The nanobody covers a helical face of the iron-sulfur cluster assembly protein CyaY, along with the edge of a neighbouring strand and the C-terminal tail. Leucines and alanines make much of this surface hydrophobic, with acidic side chains to one side.

Target: MNDSEFHLLADGLMQALEEALDACQSDADIDCETNGGVMTLSFENGSKIVINRQEPLHQIWLATRAGGYHFDYRNGQWRCSRSGVPLPQVLNEACSAQAGIPVTLDL

Starting nanobody: EVQLVESGGGLVQPGGSLRLSCAASGFTLIIPGFIGWVRRAPGKGEELVARIYPVFGTTSYADSVKGRFTISADISKNTAYLQMNSLRVEDTAVYYCARFRLSKEGGGLVPDYWGQGTLVTVSS

A model of the two together, with the target as the first chain:
Amino acid sequence: MNDSEFHLLADGLMQALEEALDACQSDADIDCETNGGVMTLSFENGSKIVINRQEPLHQIWLATRAGGYHFDYRNGQWRCSRSGVPLPQVLNEACSAQAGIPVTLDL
Amino acid sequence: EVQLVESGGGLVQPGGSLRLSCAASGFTLIIPGFIGWVRRAPGKGEELVARIYPVFGTTSYADSVKGRFTISADISKNTAYLQMNSLRVEDTAVYYCARFRLSKEGGGLVPDYWGQGTLVTVSS
Repeated sequence: MNDSEFHLLADGLMQALEEALDACQSDADIDCETNGGVMTLSFENGSKIVINRQEPLHQIWLATRAGGYHFDYRNGQWRCSRSGVPLPQVLNEACSAQAGIPVTLDL
Repeated sequence: EVQLVESGGGLVQPGGSLRLSCAASGFTLIIPGFIGWVRRAPGKGEELVARIYPVFGTTSYADSVKGRFTISADISKNTAYLQMNSLRVEDTAVYYCARFRLSKEGGGLVPDYWGQGTLVTVSS
């Protein structure tokens, strides 16, 4: 993957997350702010999820209350470099845990 | 101008395989949205058989085709595919490629662009 491909994929991912949050039917109050290519989700209990891109590594990094995750784009999917778990699964689990109620982003 | 162009339909015997293609132009598959395959048989309604969210590579399938059909996307070719295996007579239909967006009110997928369709006939 070259830098241009990564840039397009990462932009698409950030835009897709914003749209999924806007369409989400959960009662959770999740505030989404993007600044300088870093997206921050803020939850009512004061916890946060931070999503940022790591351009030199062609990775997406996710910081949650449960831990930090690094994702590579492999075979058409963003997968955790350590565990292989898809990014949507990790994000939905983290959102649900930090919201305290079920959150399913349709990704 | 947004276009979705299907190809790969044809006549095949039961148990056979076909691969449908959906070439997109006027937009890149990386933008938010789903690509799906909807089929329509004579005298029947529309059925969404498969969808993919190309940004994430996540997929879902109708129960009627699970285990037999596989949807995929090649972002570099701006094309989505439907691999159809173990075809049955009841799979006979016109297959349409469509692009969908999530409803702002969370009411599901909203189609905004359709292809012209490609005919799949499964017959002895």

Both chains are numbered sequentially, without an antibody numbering scheme. Nothing here has been measured: structures and effects on binding alike are computed.

## F34G in CDR1

For F34G, the predicted effect on binding is strongly unfavorable. The binder's Phe34 only grazes the target's Asp106, yet the glycine mutant has no reliably modelled pose. So light a contact hardly explains the loss; the ring may support the surrounding loops.

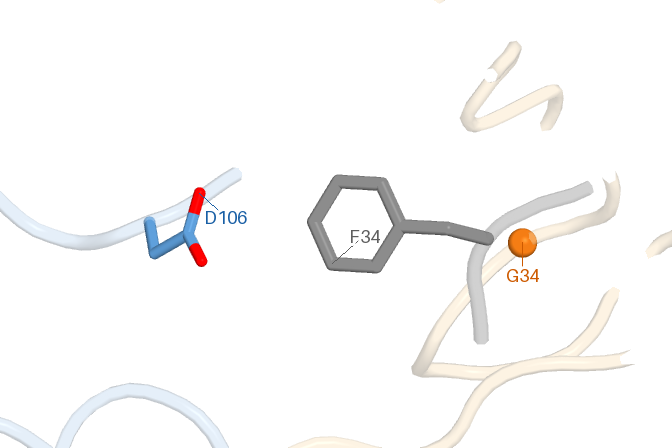
F34G beside the target's Asp106, with the old side chain gray, the new one orange and target residues blue. The close-ups each come from a single predicted structure, whose polar contacts are dashed; the text counts only contacts that most of the models share.

## T58I in CDR2

Built from the starting design, T58I is predicted to be a much weaker binder. The binder's Thr58 rests against the target's Leu107 and hydrogen-bonds to its backbone. Isoleucine is bulkier and lacks the hydroxyl, and either difference could explain why the mutant finds no convincing pose.

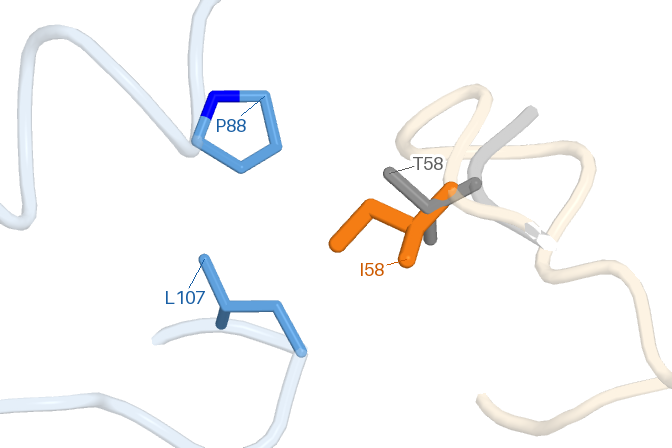
T58I with the target's Pro88 and Leu107.

## I30V in CDR1

If I30V is applied, binding is expected to go up. Valine, one carbon smaller, keeps isoleucine's hydrophobic contacts with the target's Leu8 and Leu9, while the binder's Gly57 loses a backbone hydrogen bond to the target's Gln77. The contacts do not explain the gain, but this becomes the best design so far.

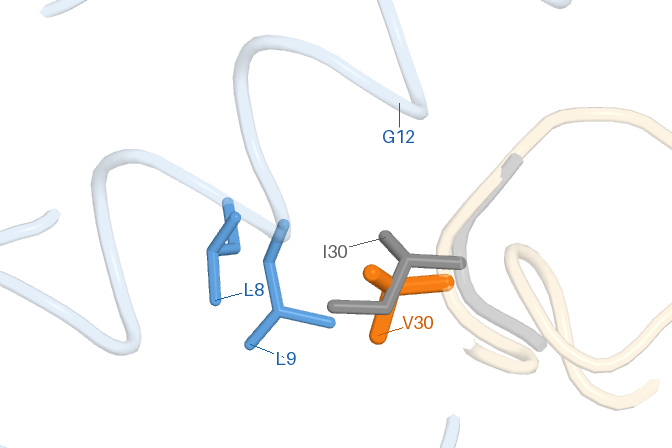
I30V with the target's Leu8, Leu9 and Gly12.

## T58V in CDR2

Added to that design, T58V seems to hurt predicted binding badly, leaving no dependable pose. Valine has nearly threonine's shape but cannot make its hydrogen bond to the backbone of the target's Leu107. Together with the isoleucine result, this points to the hydroxyl as the important feature.

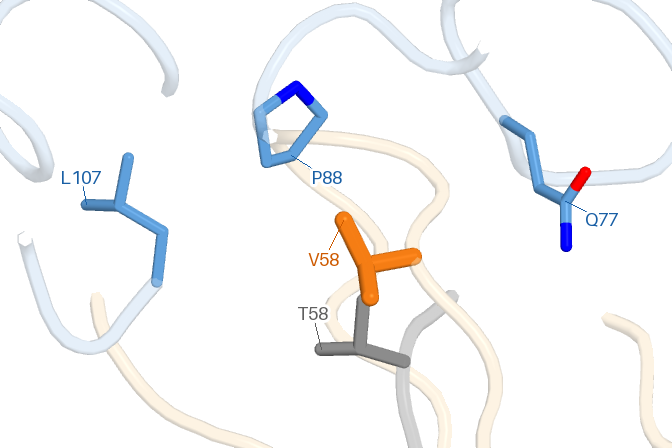
T58V with the target's Gln77, Pro88 and Leu107.

## K104S in CDR3

Judged against the best design so far, the computed effect of K104S is a large reduction in binding. The lysine only brushes the target's Asp22, Ala23 and Gln25, but with serine the nanobody cannot be placed reliably. A positive charge near this acidic region may matter more than direct contact suggests.

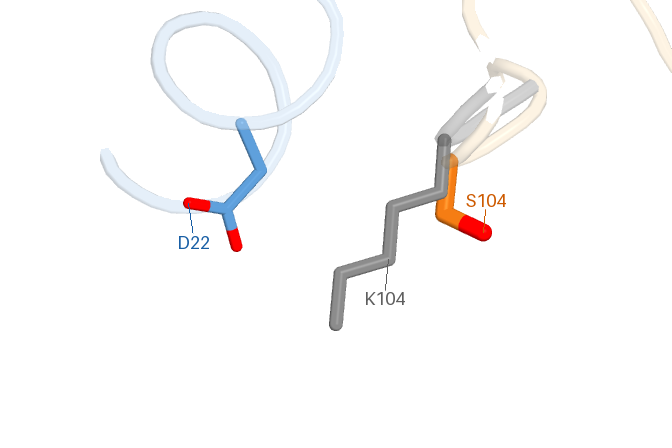
K104S beside the target's Asp22.

## F56N in CDR2

The modelled effect of F56N is highly unfavorable for binding. The binder's Phe56 nestles among the target's Leu13, Ala16, Leu17, Pro88 and Leu107. The mutant has no trustworthy pose, probably because a short, polar amide is a poor match for this hydrophobic pocket.

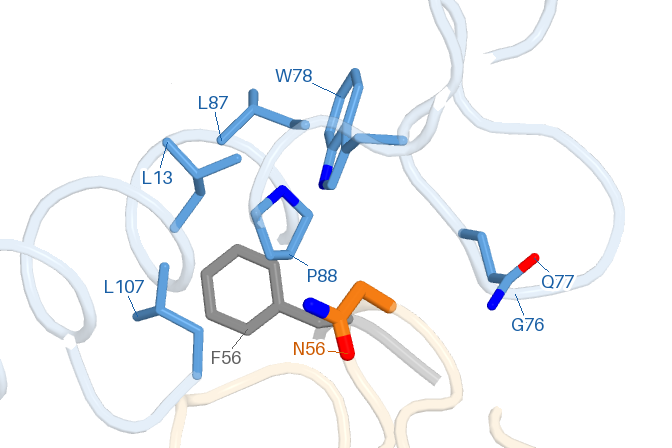
F56N laid onto the earlier design's pose, with target residues including Leu13, Trp78, Pro88 and Leu107.

## Y53H in CDR2

The Y53H mutant, built from the best design so far, is predicted to be the stronger binder. Tyrosine touches the target's Ala16 and Leu107, whereas histidine keeps only Leu107. A smaller ring may sit more comfortably beside the target's tail. Y53H is carried forward with I30V.

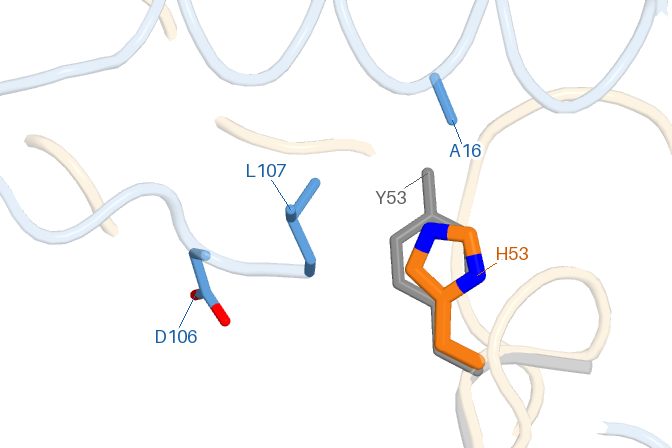
Y53H with the target's Ala16, Asp106 and Leu107.

## I31G in CDR1

With I31G, binding is expected to rise. Isoleucine makes no consistent target contact, while glycine lightly touches the target's Gly12 and Ala16. The target's Glu19 also gains a hydrogen bond from the binder's Gly33 backbone and packing from its Arg101. Removing the side chain plausibly lets CDR1 settle against the helix, and the substitution is kept.

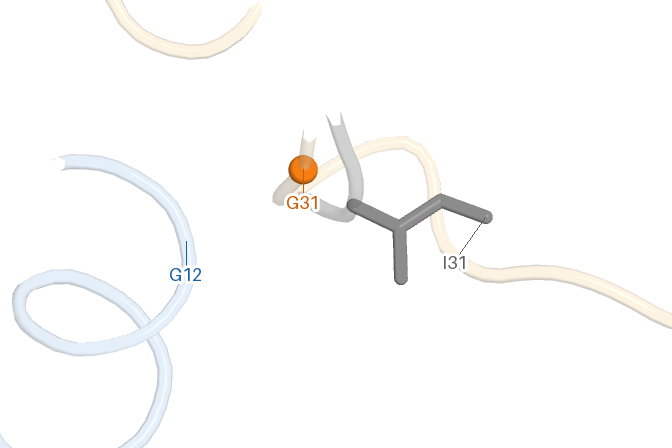
I31G beside the target's Gly12.

## L102I in CDR3

L102I seems to do little to predicted binding. Both isomers lie against the target's Glu19, Ala20, Ala23 and Asp106, so the branching appears unimportant. The binder's Phe34 and Lys104 gain packing against the target's Asp106 and Ala23 respectively, to no evident benefit, and leucine stays.

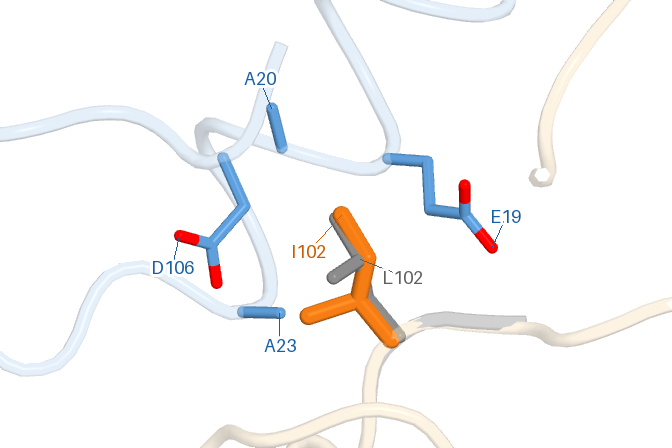
L102I with the target's Glu19, Ala20, Ala23 and Asp106.

## F56M in CDR2

Relative to the best design so far, F56M brings a large reduction in computed binding. Methionine still occupies the pocket, exchanging the target's Leu17 for Trp78. However, the binder's Val30, Pro32 and Gly33 lose their respective contacts with the target's Leu9, Gln15 and Glu19. A rigid ring may be needed to seat the whole nanobody.

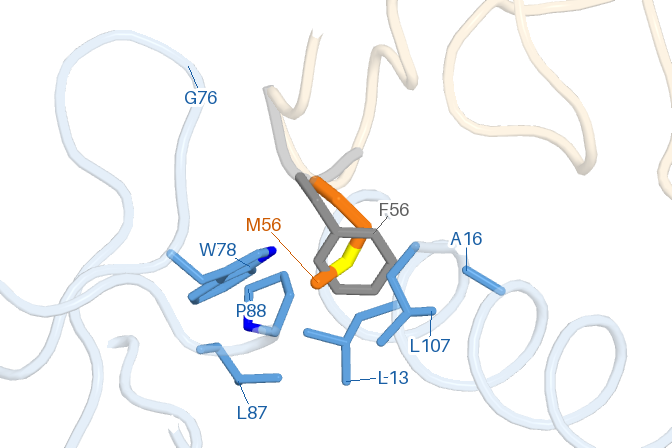
F56M among target residues including Leu13, Ala16, Trp78, Pro88 and Leu107.

## F34Y in CDR1

For F34Y, the predicted effect on binding is neutral. The binder's Phe34 now leans on the target's Leu107, and tyrosine trades that contact for a hydrogen bond to the backbone of the target's Asp106. The exchange looks roughly even, so phenylalanine remains.

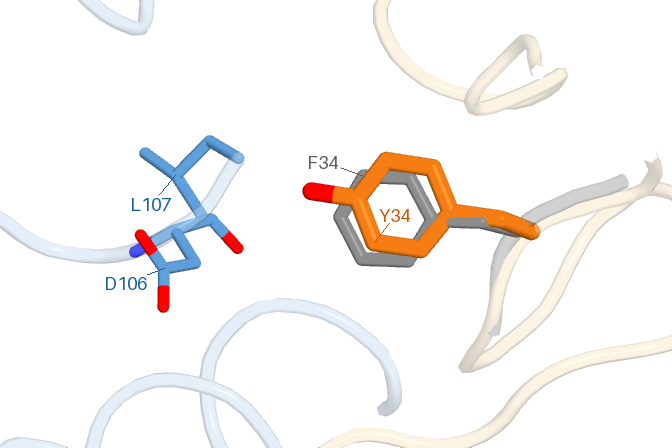
F34Y with the target's Asp106 and Leu107.

## F56Y in CDR2

Made from the best design so far, F56Y is modelled as a far weaker binder, with no well-defined pose. Tyrosine adds only a hydroxyl, but the pocket around the target's Leu13, Leu17 and Pro88 probably offers it neither room nor a polar partner.

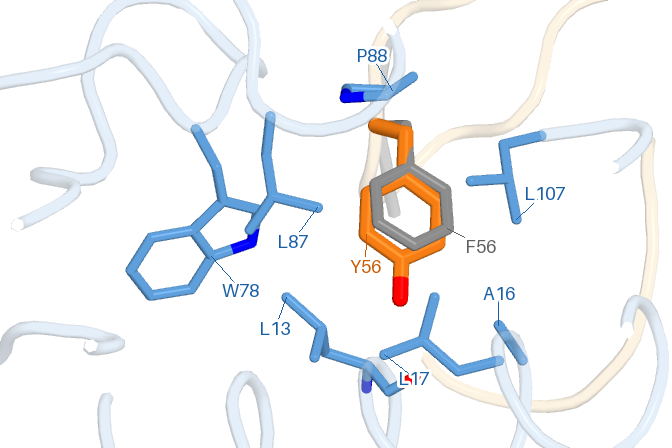
F56Y laid onto the earlier design's pose, with target residues including Leu13, Leu17, Trp78 and Pro88.

## S103M in CDR3

If S103M is applied, binding is expected to stay flat. Serine skims the target's Ala23 and Gln25, and methionine only Ala23, so the longer side chain apparently finds nothing to fill. The binder's Phe34 gains packing and its Arg51 a salt bridge, both with the target's Asp106, but the mutant is not retained.

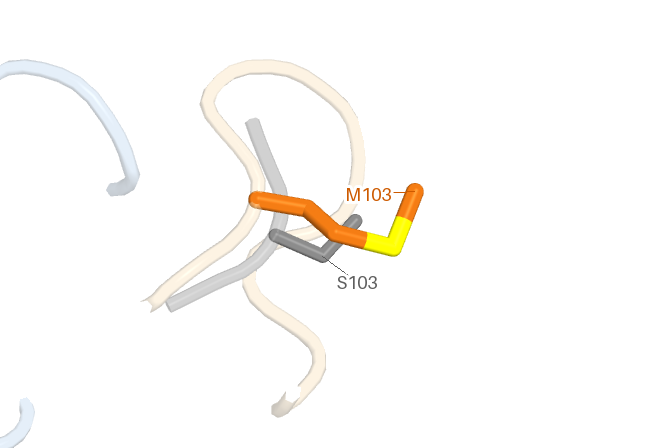
S103M, with no target residue close enough to be drawn.

## L102F in CDR3

L102F appears to leave computed binding about where it is. The ring keeps the target's Glu19 and Ala23 and swaps Ala20 and Asp106 for Asp22. The target's Glu19 gains a backbone hydrogen bond from the new residue but loses that from the binder's Gly33. The binder's Phe34 and Arg51 engage the target's Asp106, while its Lys104 leaves Asp22. These shifts may cancel, and leucine stays.

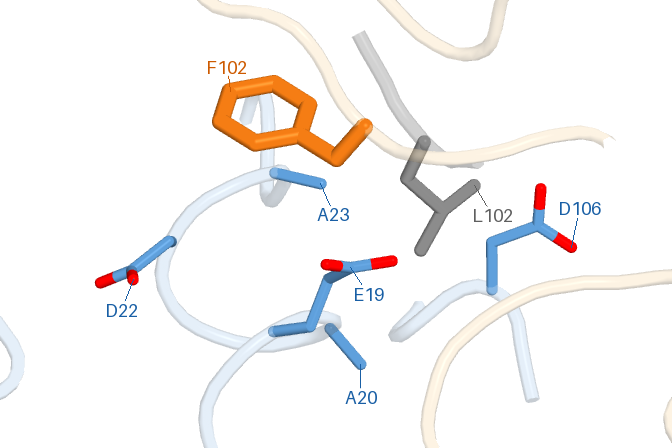
L102F with the target's Glu19, Ala20, Asp22, Ala23 and Asp106.

## G33Y in CDR1

Against the best design so far, the predicted effect of G33Y is neutral. Tyrosine finds no lasting contact, and the target's Glu19 loses both the glycine's backbone hydrogen bond and packing from the binder's Arg101. Those contacts therefore seem dispensable and may not explain the gain from I31G. Glycine is kept.

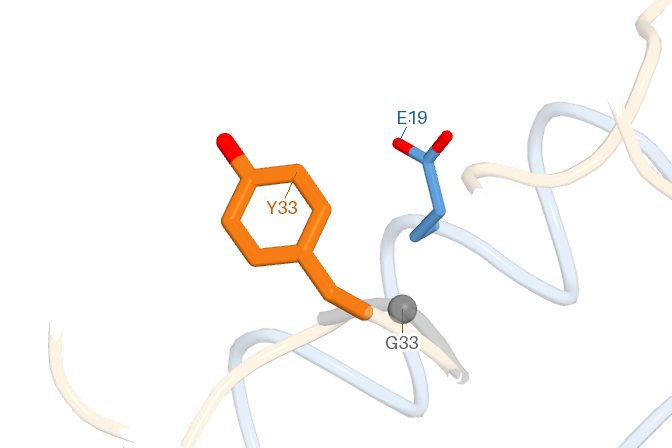
G33Y beside the target's Glu19.

## H53W in CDR2

H53W is computed to be very unfavorable for binding. Histidine touches the target's Leu107; tryptophan adds Ala16 and Asp106, and the binder's Arg51 pairs with that aspartate. But the binder's Phe34 comes off the target's Leu107, and its Leu102 off Glu19. The large indole probably crowds its neighbours, consistent with histidine outperforming tyrosine.

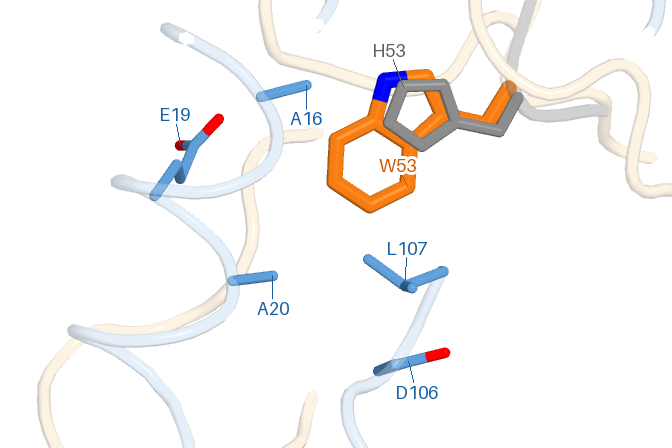
H53W with the target's Ala16, Glu19, Ala20, Asp106 and Leu107.

## E105S in CDR3

The E105S mutant is predicted to bind neither more nor less strongly than the best design so far. Either side chain only just reaches the target's Gln25, suggesting a peripheral position. The binder's Phe34 and Arg51 again pick up the target's Asp106, and the substitution is not carried forward.

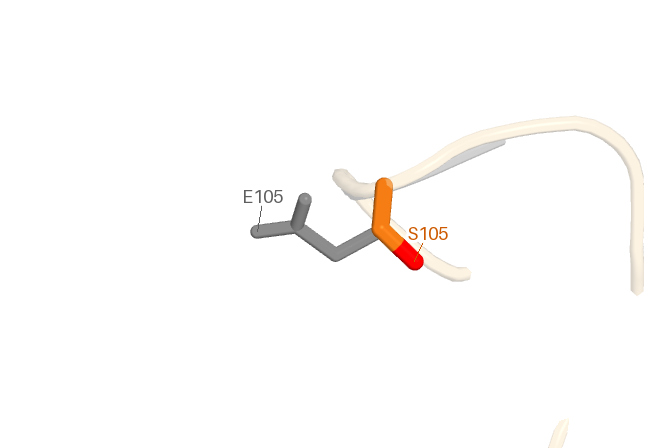
E105S, with no target residue near enough to be shown.

## G106T in CDR3

If G106T is applied to the binder, binding is expected to go up. Threonine, like glycine, merely grazes the target's Gln25. Elsewhere, the binder's Leu102 gains a backbone hydrogen bond to the target's Glu19, and its Phe34 and Arg51 engage the target's Asp106. Similar contacts appear in neutral mutants, so they cannot fully explain the gain; threonine may steady a flexible loop. The substitution is kept.

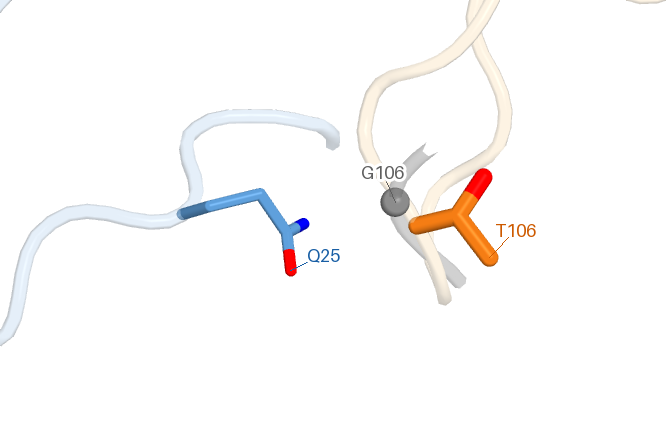
G106T beside the target's Gln25.

## What the predictions favor

The best design overall is I30V+I31G+Y53H+G106T, which has a confidently modelled interface and is predicted to bind far better than the starting nanobody.

Final nanobody: EVQLVESGGGLVQPGGSLRLSCAASGFTLVGPGFIGWVRRAPGKGEELVARIHPVFGTTSYADSVKGRFTISADISKNTAYLQMNSLRVEDTAVYYCARFRLSKETGGLVPDYWGQGTLVTVSS

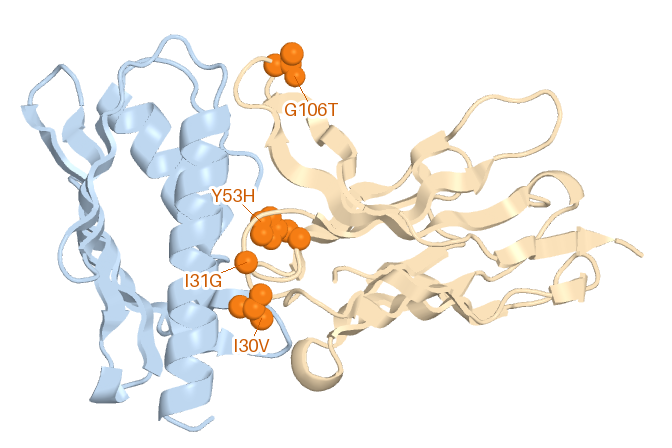
The whole final complex, with the target pale blue, the binder pale orange and the side chains that differ from the start as orange spheres.

Above all, the predictions favor phenylalanine at binder position 56, in the pocket formed by the target's Leu13, Ala16, Leu17, Pro88 and Leu107, and threonine at 58, hydrogen-bonded to the target's last residue. They also favor an aromatic ring at binder position 34 and lysine at 104, near the target's Asp22. The binder's Arg51 and Arg101 form salt bridges with the target's Asp106 and Glu19 respectively, although no mutant tests them.

Around this core, smaller binder residues are preferred: valine at 30, glycine at 31 and histidine at 53. In CDR3, threonine is favored over glycine at 106. Positions 33, 102, 103 and 105 tolerate the substitutions tried without benefiting from them. To preserve predicted binding, avoid a polar or flexible replacement at 56, tryptophan at 53, and loss of the hydroxyl at 58, the ring at 34 or the lysine at 104.